The target is the PadR family transcriptional regulator PadR, from bacteria, and the binder is an antibody Fv; residues are numbered sequentially along each chain.

Target sequence: MDPDKYNTLRKGLLEFLILGIVSSGRVYVAEMMQRLSKTDFATQEGTLYPLLSKMRREQLLDYEWQESETGPPRKYYKLAAAGRKQLAEFREYWKSLTSLIDELGKPSCK

Starting design, heavy-chain and light-chain: VH: EVQLVQSGAEVKKPGESLKISCKGSGYSFTSFYIGWVRQMPGKGLEWMGFIKPDNSKTNYAPSFQGQVTISADKSISTAYLQWSSLKASDTAMYYCARSPDPTDPGVYGSWGQGTLVTVSS VL: DIQMTQSPSSLSASVGDRVTITCRASQSVYDELAWYQQKPGKAPKLLIYAADNLQSGVPSRFSGSGSGTDFTLTISSLQPEDFATYYCQQYFYLPLTFGQGTKVEIK

Folding the sequences together gives this model.
């Protein structure tokens, strides 16, 4: 499949994938990149950090610094309340969209 | 109406101990980091460290690690900055500050009025 | 530690002038850069966060731009109350670090 075919849709989905990744617990950026790298949504720090900053300003994520045994404290991200809500709403919307596509594709019946 | 009200100016001698306070009001005290910033006379701003009051987790700038203690008493919504043995070089203005919201703990949107500490023989 | 270098260290300007202050980080802090204003004898006041986001209650003549290592604070039309010292501060890494300050004086 040509990865550019769905480029507009993929850009819109990246934020929700990040919400999904972070929903399981507190996540470092390196972990986000590793998990995304195994998918069609691989990205780089130069793209990911500005997106994370935007999502924090929208109050979808927050972060804390965690002490590291081998270096300076490292930031990790977690869901804020609005982020949990938006992820839950998106999951329901995605189910409904899938059902709608199937339903509207059915032949007309009387 | 977030307010950070600091304790009053102090005049001390070298070797004395000191604990200055920063009382927060108008918000959920335990939800926000409180940072401490030093400004020596005629100089710029230096970050000393911060504390998250709900779990007392602290981070210090390397130059202040072991030189001061940052603590909080969440029952009275108060953060503290403490020296066990003051030096003349500790003469400075000390500010406490709080982030504008919990999602941005590294930026300071609300500031206390400052506590001037003068250490002279 | 990330060094933040402001330029110029001081400047003289007249009311109505456009003023530009720059801040350079020793390595990328992406967009996690704040600007503060401090008047003599007063606590600092947050102006800009996330490089270009205006803090609530700050006049629209203040603006920020830049990303990565190079950042700019602009005052489009200097007012009498804007004569102060301005500091940039990065918050991507610990320790948090400030620039050395830029003093804006009346000409």
């Amino acid at each position: 499949m040509d990865p550019d075919k769905y480029n507009t849709l993929r850009k819109g989905l990246l934020e929700f994938l990040i919400l999904g990744i972070v929903s399981s617990g507190r996540v470092y950026v390196a972990e986000m990149m590793q998990r995304l790298s195994k998918t069609d949504f691989a990205t780089q720090e130069g793209t990911l950090y500005p997106l994370l900053s935007k999502m924090r300003r929208e109050q979808l994520l927050d972060y804390e610094w965690q002490e590291s045994e081998t270096g300076p404290p490292r930031k990790y991200y977690k869901l804020a309340a609005a982020g949990r809500k938006q992820l839950a709403e998106f999951r329901e919307y995605w189910k409904s969209l899938t059902s709608l596509i199937d339903e509207l594709g059915k032949p007309s019946c009387k | 109406e977030v307010q950070l009200v600091q304790s009053g100016a102090e005049v001390k001698k070298p070797g004395e101990s000191l604990k200055i306070s920063c009382k927060g009001s108008g918000y959920s005290f335990t939800s926000f980091y409180i940072g401490w910033v030093r400004q020596m006379p005629g100089k710029g701003l230096e970050w000393m460290g911060f504390i998250k009051p709900d779990n007392s987790k602290t981070n210090y700038a390397p130059s202040f690690q072991g030189q001061v203690t940052i603590s909080a008493d969440k029952s009275i919504s108060t953060a503290y900055l403490q020296w066990s043995s003051l030096k003349a070089s500790d003469t400075a203005m000390y500010y406490c500050a709080r982030s504008p919201d919990p999602t941005d703990p590294g930026v300071y949107g609300s500031w206390g009025q400052g506590t001037l500490v003068t250490v002279s023989s | 530690d990330i060094q933040m270098t402001q330029s110029p260290s001081s400047l003289s300007a007249s009311v109505g002038d456009r003023v530009t202050i720059t801040c350079r980080a020793s390595q990328s802090v992406y967009d996690e850069l704040a600007w503060y204003q401090q008047k003599p004898g007063k606590a600092p006041k947050l102006l800009i966060y996330a490089a270009d986001n205006l803090q609530s209650g700050v006049p629209s003549r203040f603006s920020g731009s830049g990303s990565g290592t190079d950042f700019t604070l602009t005052i489009s039309s200097l007012q009498p109350e804007d004569f102060a010292t301005y500091y940039c501060q990065q918050y991507f890494y610990l320790p948090l670090t400030f620039g050395q300050g830029t003093k804006v004086e009346i000409k």

Everything said here about structure and binding is the output of a structure prediction model; none of it was measured in an assay.

The first mutant carried one substitution, light-chain E32K. Glu32 sat in CDR-L1, where it formed salt bridges with the target's Arg56 and Lys75. Looking at E32K, the predicted binding verdict was strongly unfavorable, and the starting design remained the best design so far. The model gave no trustworthy placement for Lys32, so there were no new contacts to read. The likely reason is charge: the substitution put a positive side chain beside two positive target residues.

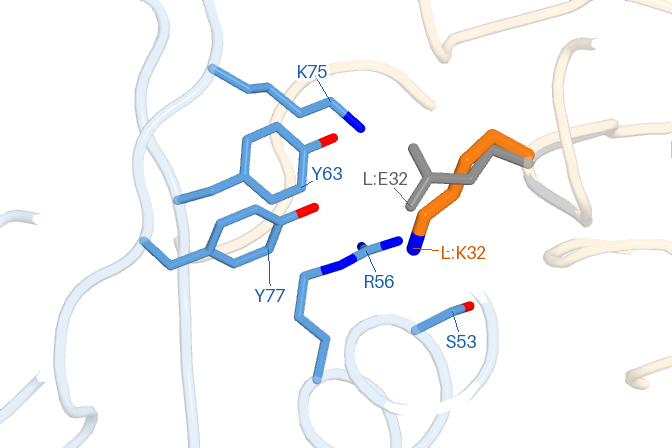
Light-chain E32K laid onto the earlier design's pose, with the old side chain in gray, the new one in orange and target residues including Arg56 and Lys75 in blue. Dashes in these pictures mark polar contacts in a single prediction; the discussion ignores those that don't recur across predictions.

The next mutant carried light-chain Y30M, also in CDR-L1. Tyr30 hydrogen-bonded to the target's Glu45 and lay against its Tyr49. As long as Y30M was included, the binder was predicted to underperform the best design so far by a large margin, so the substitution was dropped. Again the new residue had no reliable pose. Methionine is greasy enough for the Tyr49 side of the pocket, but it has neither the aromatic ring nor the hydroxyl of tyrosine, which probably cost the contact with Glu45.

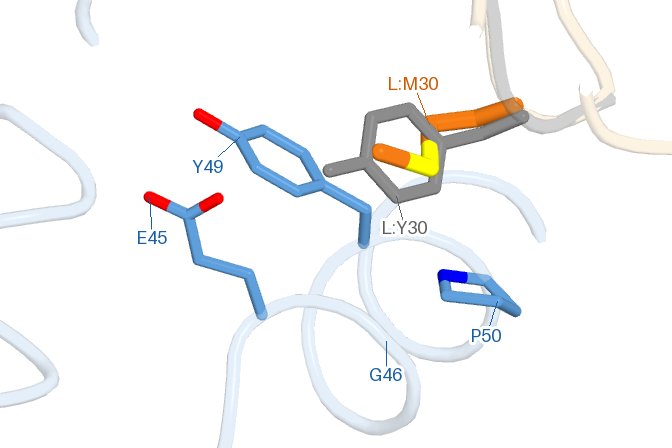
Light-chain Y30M laid onto the earlier design's pose, near the target's Glu45, Gly46, Tyr49 and Pro50.

Heavy-chain P105E came next. Pro105, in CDR-H3, rested against two aromatic target residues, Tyr63 and Trp65. Comment attached to P105E: predicted to hurt binding, and badly. The best design so far was unchanged. No dependable pose was available for Glu105. One plausible reason is that a negative charge was unwelcome on a stretch of target that also holds Asp62 and Glu64.

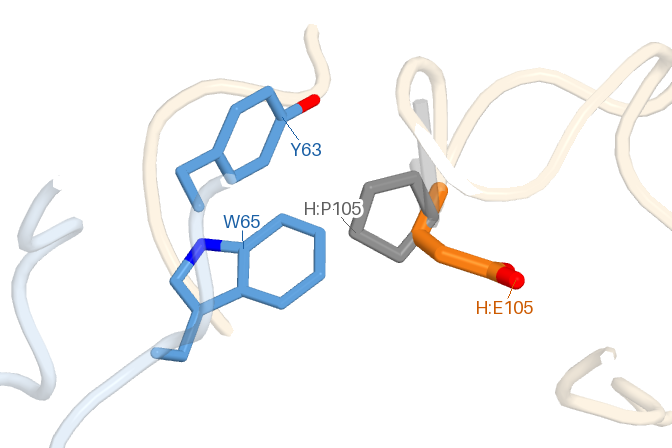
Heavy-chain P105E beside the target's Tyr63 and Trp65.

The following mutant changed the neighboring CDR-H3 residue, with heavy-chain D104E. Asp104 made a salt bridge with the target's Arg56. Annotation for D104E: affinity-enhancing, as predicted, by a clear but not dramatic step. This mutant became the best design so far. Glu104 kept the salt bridge, lay along Arg56 and Tyr63, and added a hydrogen bond to Tyr63. Heavy-chain Asp101 also gained a salt bridge with Arg56, while heavy-chain Lys52 lost its bridge to Glu64 and light-chain Glu32 its bridge to Arg56. Glutamate has the same charge as aspartate on a longer side chain, which probably let it reach both target residues.

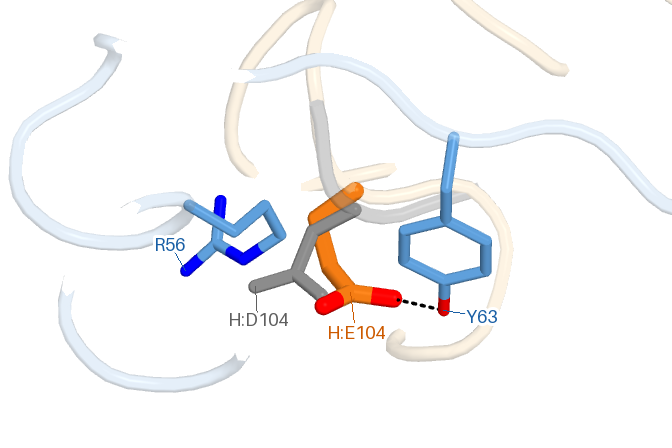
Heavy-chain D104E beside the target's Arg56 and Tyr63.

Two light-chain substitutions were then made together, N53Q in CDR-L2 and L94F in CDR-L3. Asn53 had only slight contact with the target's Arg57, whereas Leu94 was pressed against Trp65 and Pro73. Looking at N53Q with L94F, the predicted binding verdict was unfavorable, and the pair was not kept. Gln53 and Phe94 touched the same target residues as their predecessors, so the contacts do not explain the loss or show which substitution caused it.

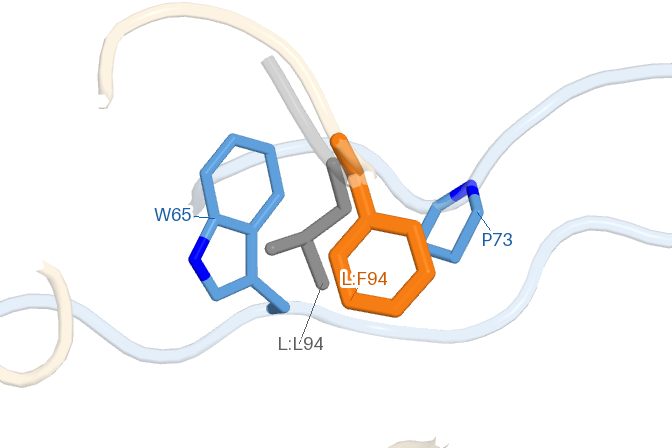
Light-chain L94F beside the target's Trp65 and Pro73.

The next mutant carried heavy-chain T103I. In the best design so far, Thr103 in CDR-H3 hydrogen-bonded to Arg56 of the target, including its backbone, and nestled against Arg56, Leu61 and Asp62. As long as T103I was included, the binder was predicted to fall far behind the best design so far, which stayed in place. Ile103 could not be placed with confidence. Isoleucine is similarly branched but has no hydroxyl, so the lost hydrogen bonding to Arg56 is the likely cause.

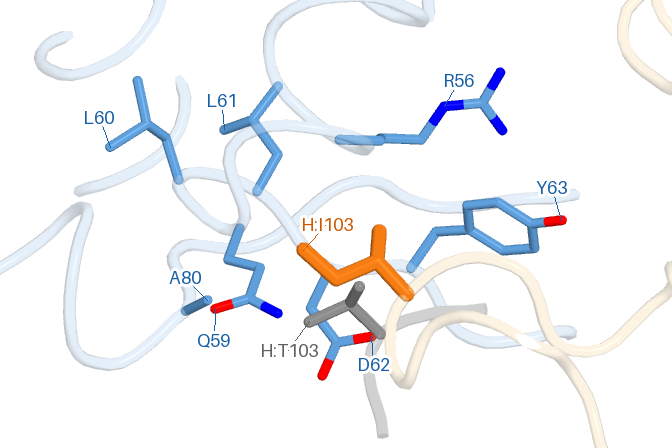
Heavy-chain T103I among target residues including Arg56, Leu61, Asp62 and Tyr63.

Heavy-chain T103V tested the same position, starting from the same threonine contacts. Valine is close to threonine in size and shape, but nonpolar. Comment attached to T103V: predicted to hurt binding severely. It was not carried forward. Val103 kept only glancing contact with Arg56, Asp62 and Tyr63, and the salt bridges from heavy-chain Asp101 to Arg56 and heavy-chain Lys57 to Glu64 disappeared, though light-chain Glu32 regained its bridge to Arg56. With size nearly matched, the missing hydroxyl is again the simplest explanation.

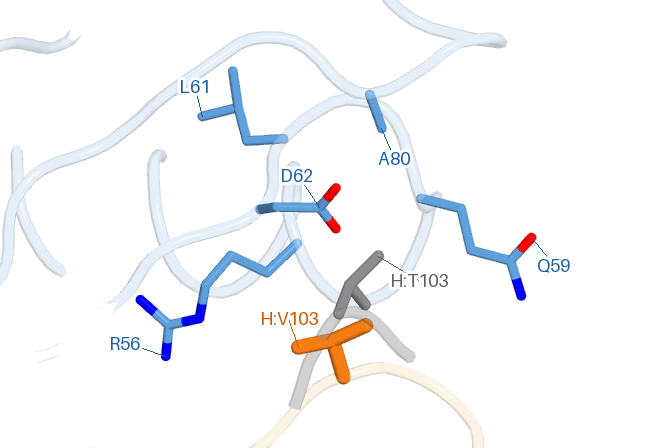
Heavy-chain T103V beside the target's Arg56, Gln59, Leu61, Asp62 and Ala80.

Another mutant combined heavy-chain K57M, in CDR-H2, with light-chain F92M, in CDR-L3. Lys57 formed a salt bridge with the target's Glu64 and hydrogen-bonded to the backbone of Trp65; Phe92 lay against Tyr49 of the target. Annotation for K57M with F92M: strongly affinity-reducing, by prediction, and neither was kept. Met57 merely grazed Trp65, while Met92 still covered Tyr49. Losing the lysine's charge and polar contacts may account for much of the damage, but the two substitutions were not separated.

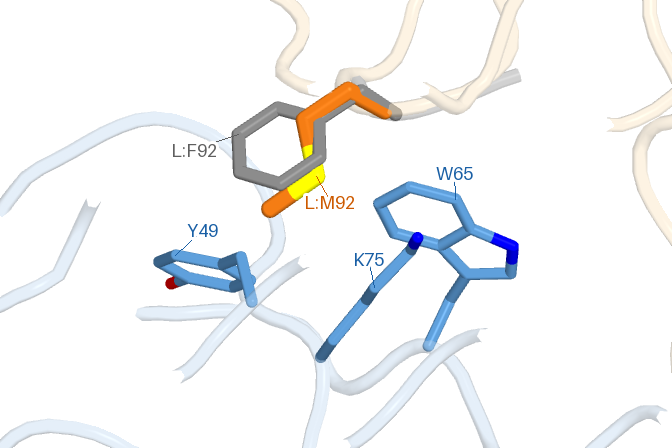
Light-chain F92M beside the target's Tyr49, Trp65 and Lys75.

Heavy-chain P105L returned to the proline that lay against the target's Tyr63 and Trp65, this time with a larger nonpolar side chain. Looking at P105L, the predicted binding verdict was heavily unfavorable, and proline stayed. Leu105 had no confident placement. Leucine should tolerate aromatic neighbors, so the contacts leave this result unexplained.

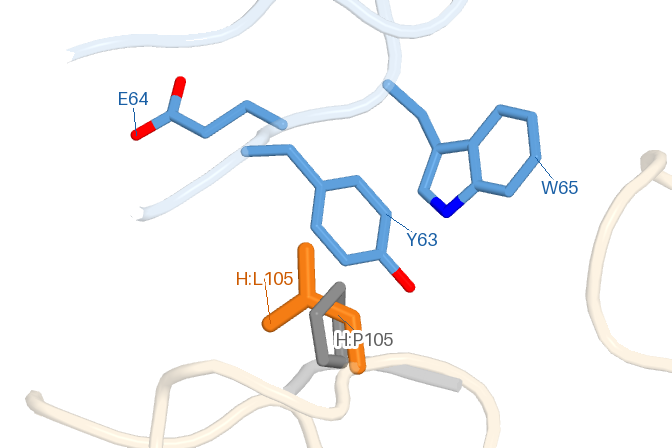
Heavy-chain P105L beside the target's Tyr63, Glu64 and Trp65.

Heavy-chain T103F then put a bulky aromatic residue where Thr103 hydrogen-bonded to Arg56 of the target. As long as T103F was included, the binder was predicted to underperform the best design so far, though less severely than with isoleucine or valine. It was not adopted. Phe103 lay against Gln59, Leu61, Asp62 and Ala80 but made no hydrogen bond to Arg56. Its broad nonpolar contact may have offset part of that loss.

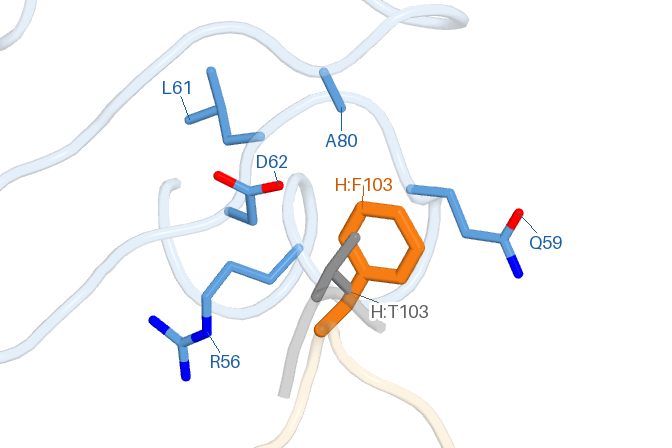
Heavy-chain T103F beside the target's Arg56, Gln59, Leu61, Asp62 and Ala80.

The next mutant carried heavy-chain D101Y, at the CDR-H3 residue whose acid side chain formed a salt bridge with the target's Arg56. Comment attached to D101Y: predicted to help binding, by a clear step. It became the best design so far. Tyr101 gave up the salt bridge and settled against Arg57 and Gln59, while light-chain Glu32 again bridged Arg56. Heavy-chain Lys57 lost its bridge to Glu64. The gain may reflect the broad tyrosine side chain covering new target surface while other acids still answered Arg56.

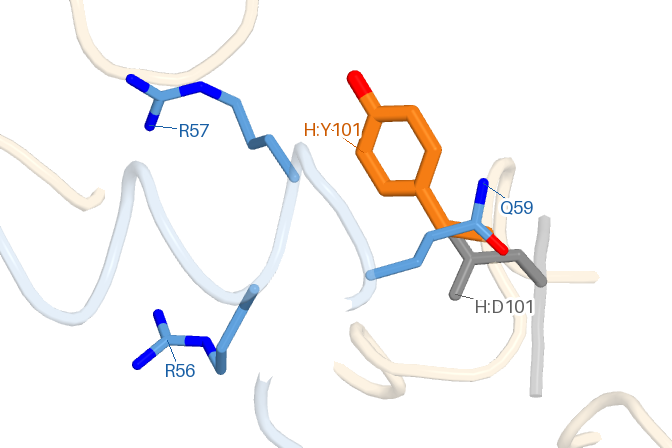
Heavy-chain D101Y beside the target's Arg56, Arg57 and Gln59.

Light-chain Y49H changed a framework residue. The light-chain's Tyr49 rested against the target's Arg57. Annotation for Y49H: affinity-neutral, by prediction, so the best design so far was retained. His49 held the same contact, although the backbone hydrogen bond from light-chain Phe92 to Lys75 was lost. Both residues offer a flat aromatic ring, which probably explains the near tie.

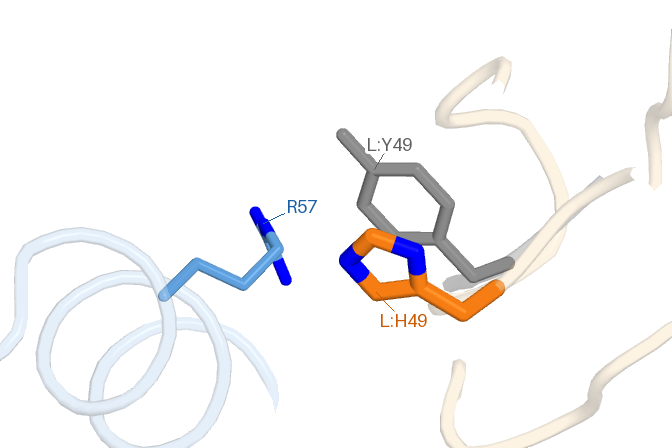
Light-chain Y49H beside the target's Arg57.

Light-chain Y91F followed, in CDR-L3. Tyr91 had only slight contact with the target's Arg56, Trp65 and Lys75. Looking at Y91F, the predicted binding verdict was neutral, and tyrosine was kept. Phe91 made a backbone hydrogen bond to Lys75, but light-chain Phe92 lost its own. Light-chain Asn53 gained contacts with Arg57 as light-chain Asp31 lost its salt bridge there. These exchanges may roughly have cancelled out.

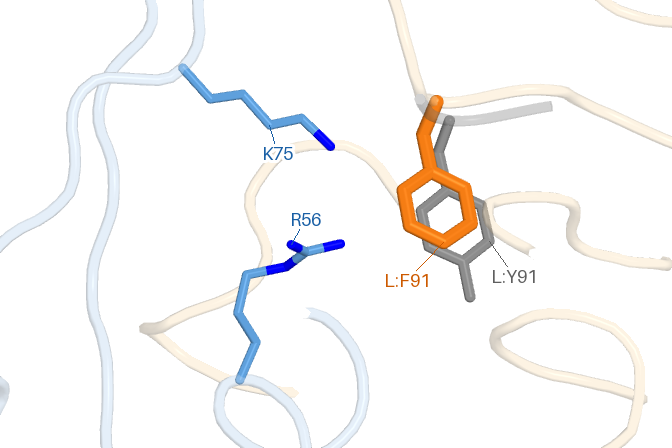
Light-chain Y91F beside the target's Arg56 and Lys75.

Heavy-chain E104D and light-chain Y30N were then combined. Glu104 bridged the target's Arg56 and hydrogen-bonded to Tyr63; Tyr30 hydrogen-bonded to Glu45 and covered Glu45, Gly46 and Tyr49. As long as both were included, the binder was predicted to underperform the best design so far by a wide margin, and neither was kept. Asp104 retained the Arg56 bridge but lost Tyr63, and Asn30 touched only Tyr49. Shorter side chains at both positions probably gave up reach, though their separate shares are unknown.

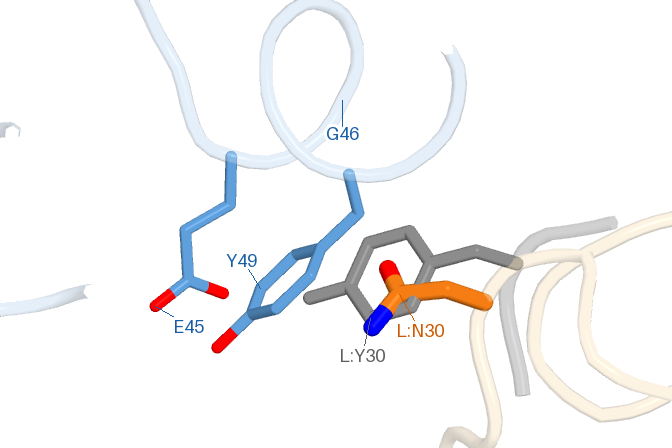
Light-chain Y30N beside the target's Glu45, Gly46 and Tyr49.

Light-chain F92H came next. Phe92 lay against the target's Tyr49 and made a backbone hydrogen bond to Lys75. Comment attached to F92H: predicted not to matter for binding. Phenylalanine stayed in the best design so far. His92 reproduced both contacts, consistent with one aromatic ring standing in for another.

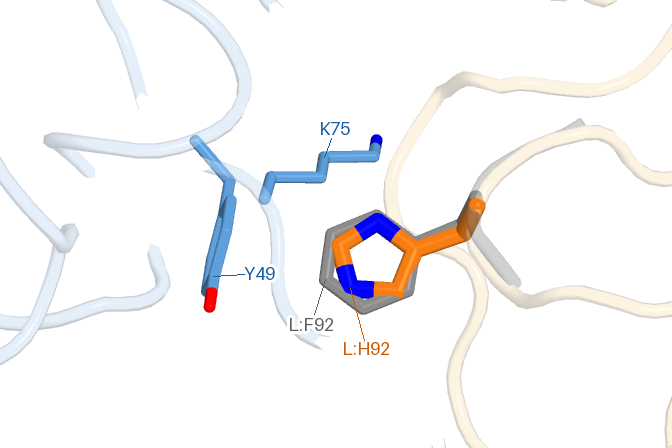
Light-chain F92H beside the target's Tyr49 and Lys75.

Another mutant paired heavy-chain P105K with light-chain Y93Q, in CDR-L3. By this stage Pro105 lay against the target's Tyr63 alone, and Tyr93 had only slight contact with Trp65. Annotation for P105K with Y93Q: affinity-enhancing, by prediction, by a clear step, and the pair was carried forward. Lys105 formed a salt bridge with Asp62 and a backbone hydrogen bond to Tyr63, while Gln93 lay against Pro72. Opposite charges meeting at Asp62 offer a likely reason, but the pair was never split.

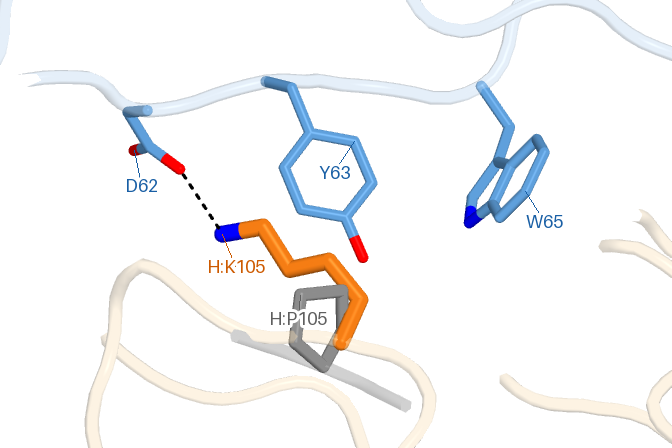
Heavy-chain P105K beside the target's Asp62, Tyr63 and Trp65.

That mutant was the best overall, with a predicted large improvement over the starting design. It carried heavy-chain D101Y, D104E and P105K, and light-chain Y93Q.

Final design, heavy-chain and light-chain: VH: EVQLVQSGAEVKKPGESLKISCKGSGYSFTSFYIGWVRQMPGKGLEWMGFIKPDNSKTNYAPSFQGQVTISADKSISTAYLQWSSLKASDTAMYYCARSPYPTEKGVYGSWGQGTLVTVSS VL: DIQMTQSPSSLSASVGDRVTITCRASQSVYDELAWYQQKPGKAPKLLIYAADNLQSGVPSRFSGSGSGTDFTLTISSLQPEDFATYYCQQYFQLPLTFGQGTKVEIK

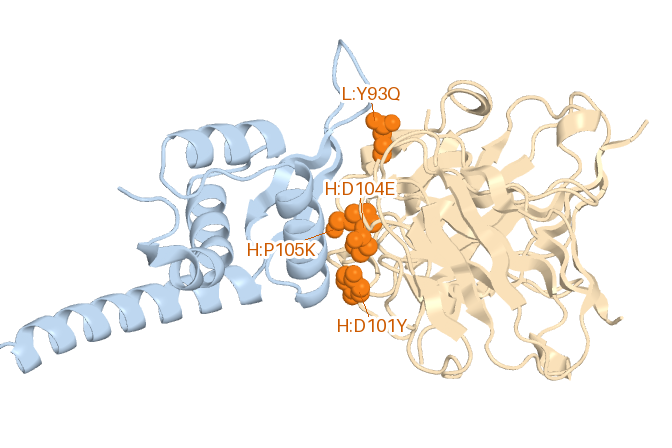
The whole final complex, with the target in pale blue, the binder in pale orange and the side chains that differ from the start as orange spheres.

For this target, the predictions favored acids facing the positive patch of Arg56, Arg57 and Lys75. Light-chain position 32 needed to avoid lysine, and heavy-chain position 104 did better with glutamate than aspartate when that change was tested alone. Heavy-chain position 103 wanted a small side chain with a hydroxyl: isoleucine, valine and phenylalanine all lost ground. Heavy-chain position 101 favored tyrosine over aspartate, so not every acid near the arginines was worth keeping.

Where the target turns acidic, around Asp62 and Glu64, lysine looked better suited. At heavy-chain position 105 it arrived with a gain, shared with Y93Q, whereas glutamate and leucine both failed badly. Keeping Lys57 in the heavy-chain also seemed prudent, though its replacement was tested only alongside F92M.

On the light-chain, tyrosine at position 30 was favored for joining polar contact with Glu45 to aromatic contact with Tyr49; methionine failed there, and asparagine failed in a pair. Positions 49 and 92 accepted histidine as another aromatic ring, and position 91 accepted phenylalanine. Leu94, against Trp65 and Pro73, was best left alone, since the only mutant to change it, together with Asn53, lost ground. Heavy-chain Phe50 against Trp65 and Asn59 at Glu67 also belonged to the final predicted interface, but neither was ever varied, so their importance remains untested.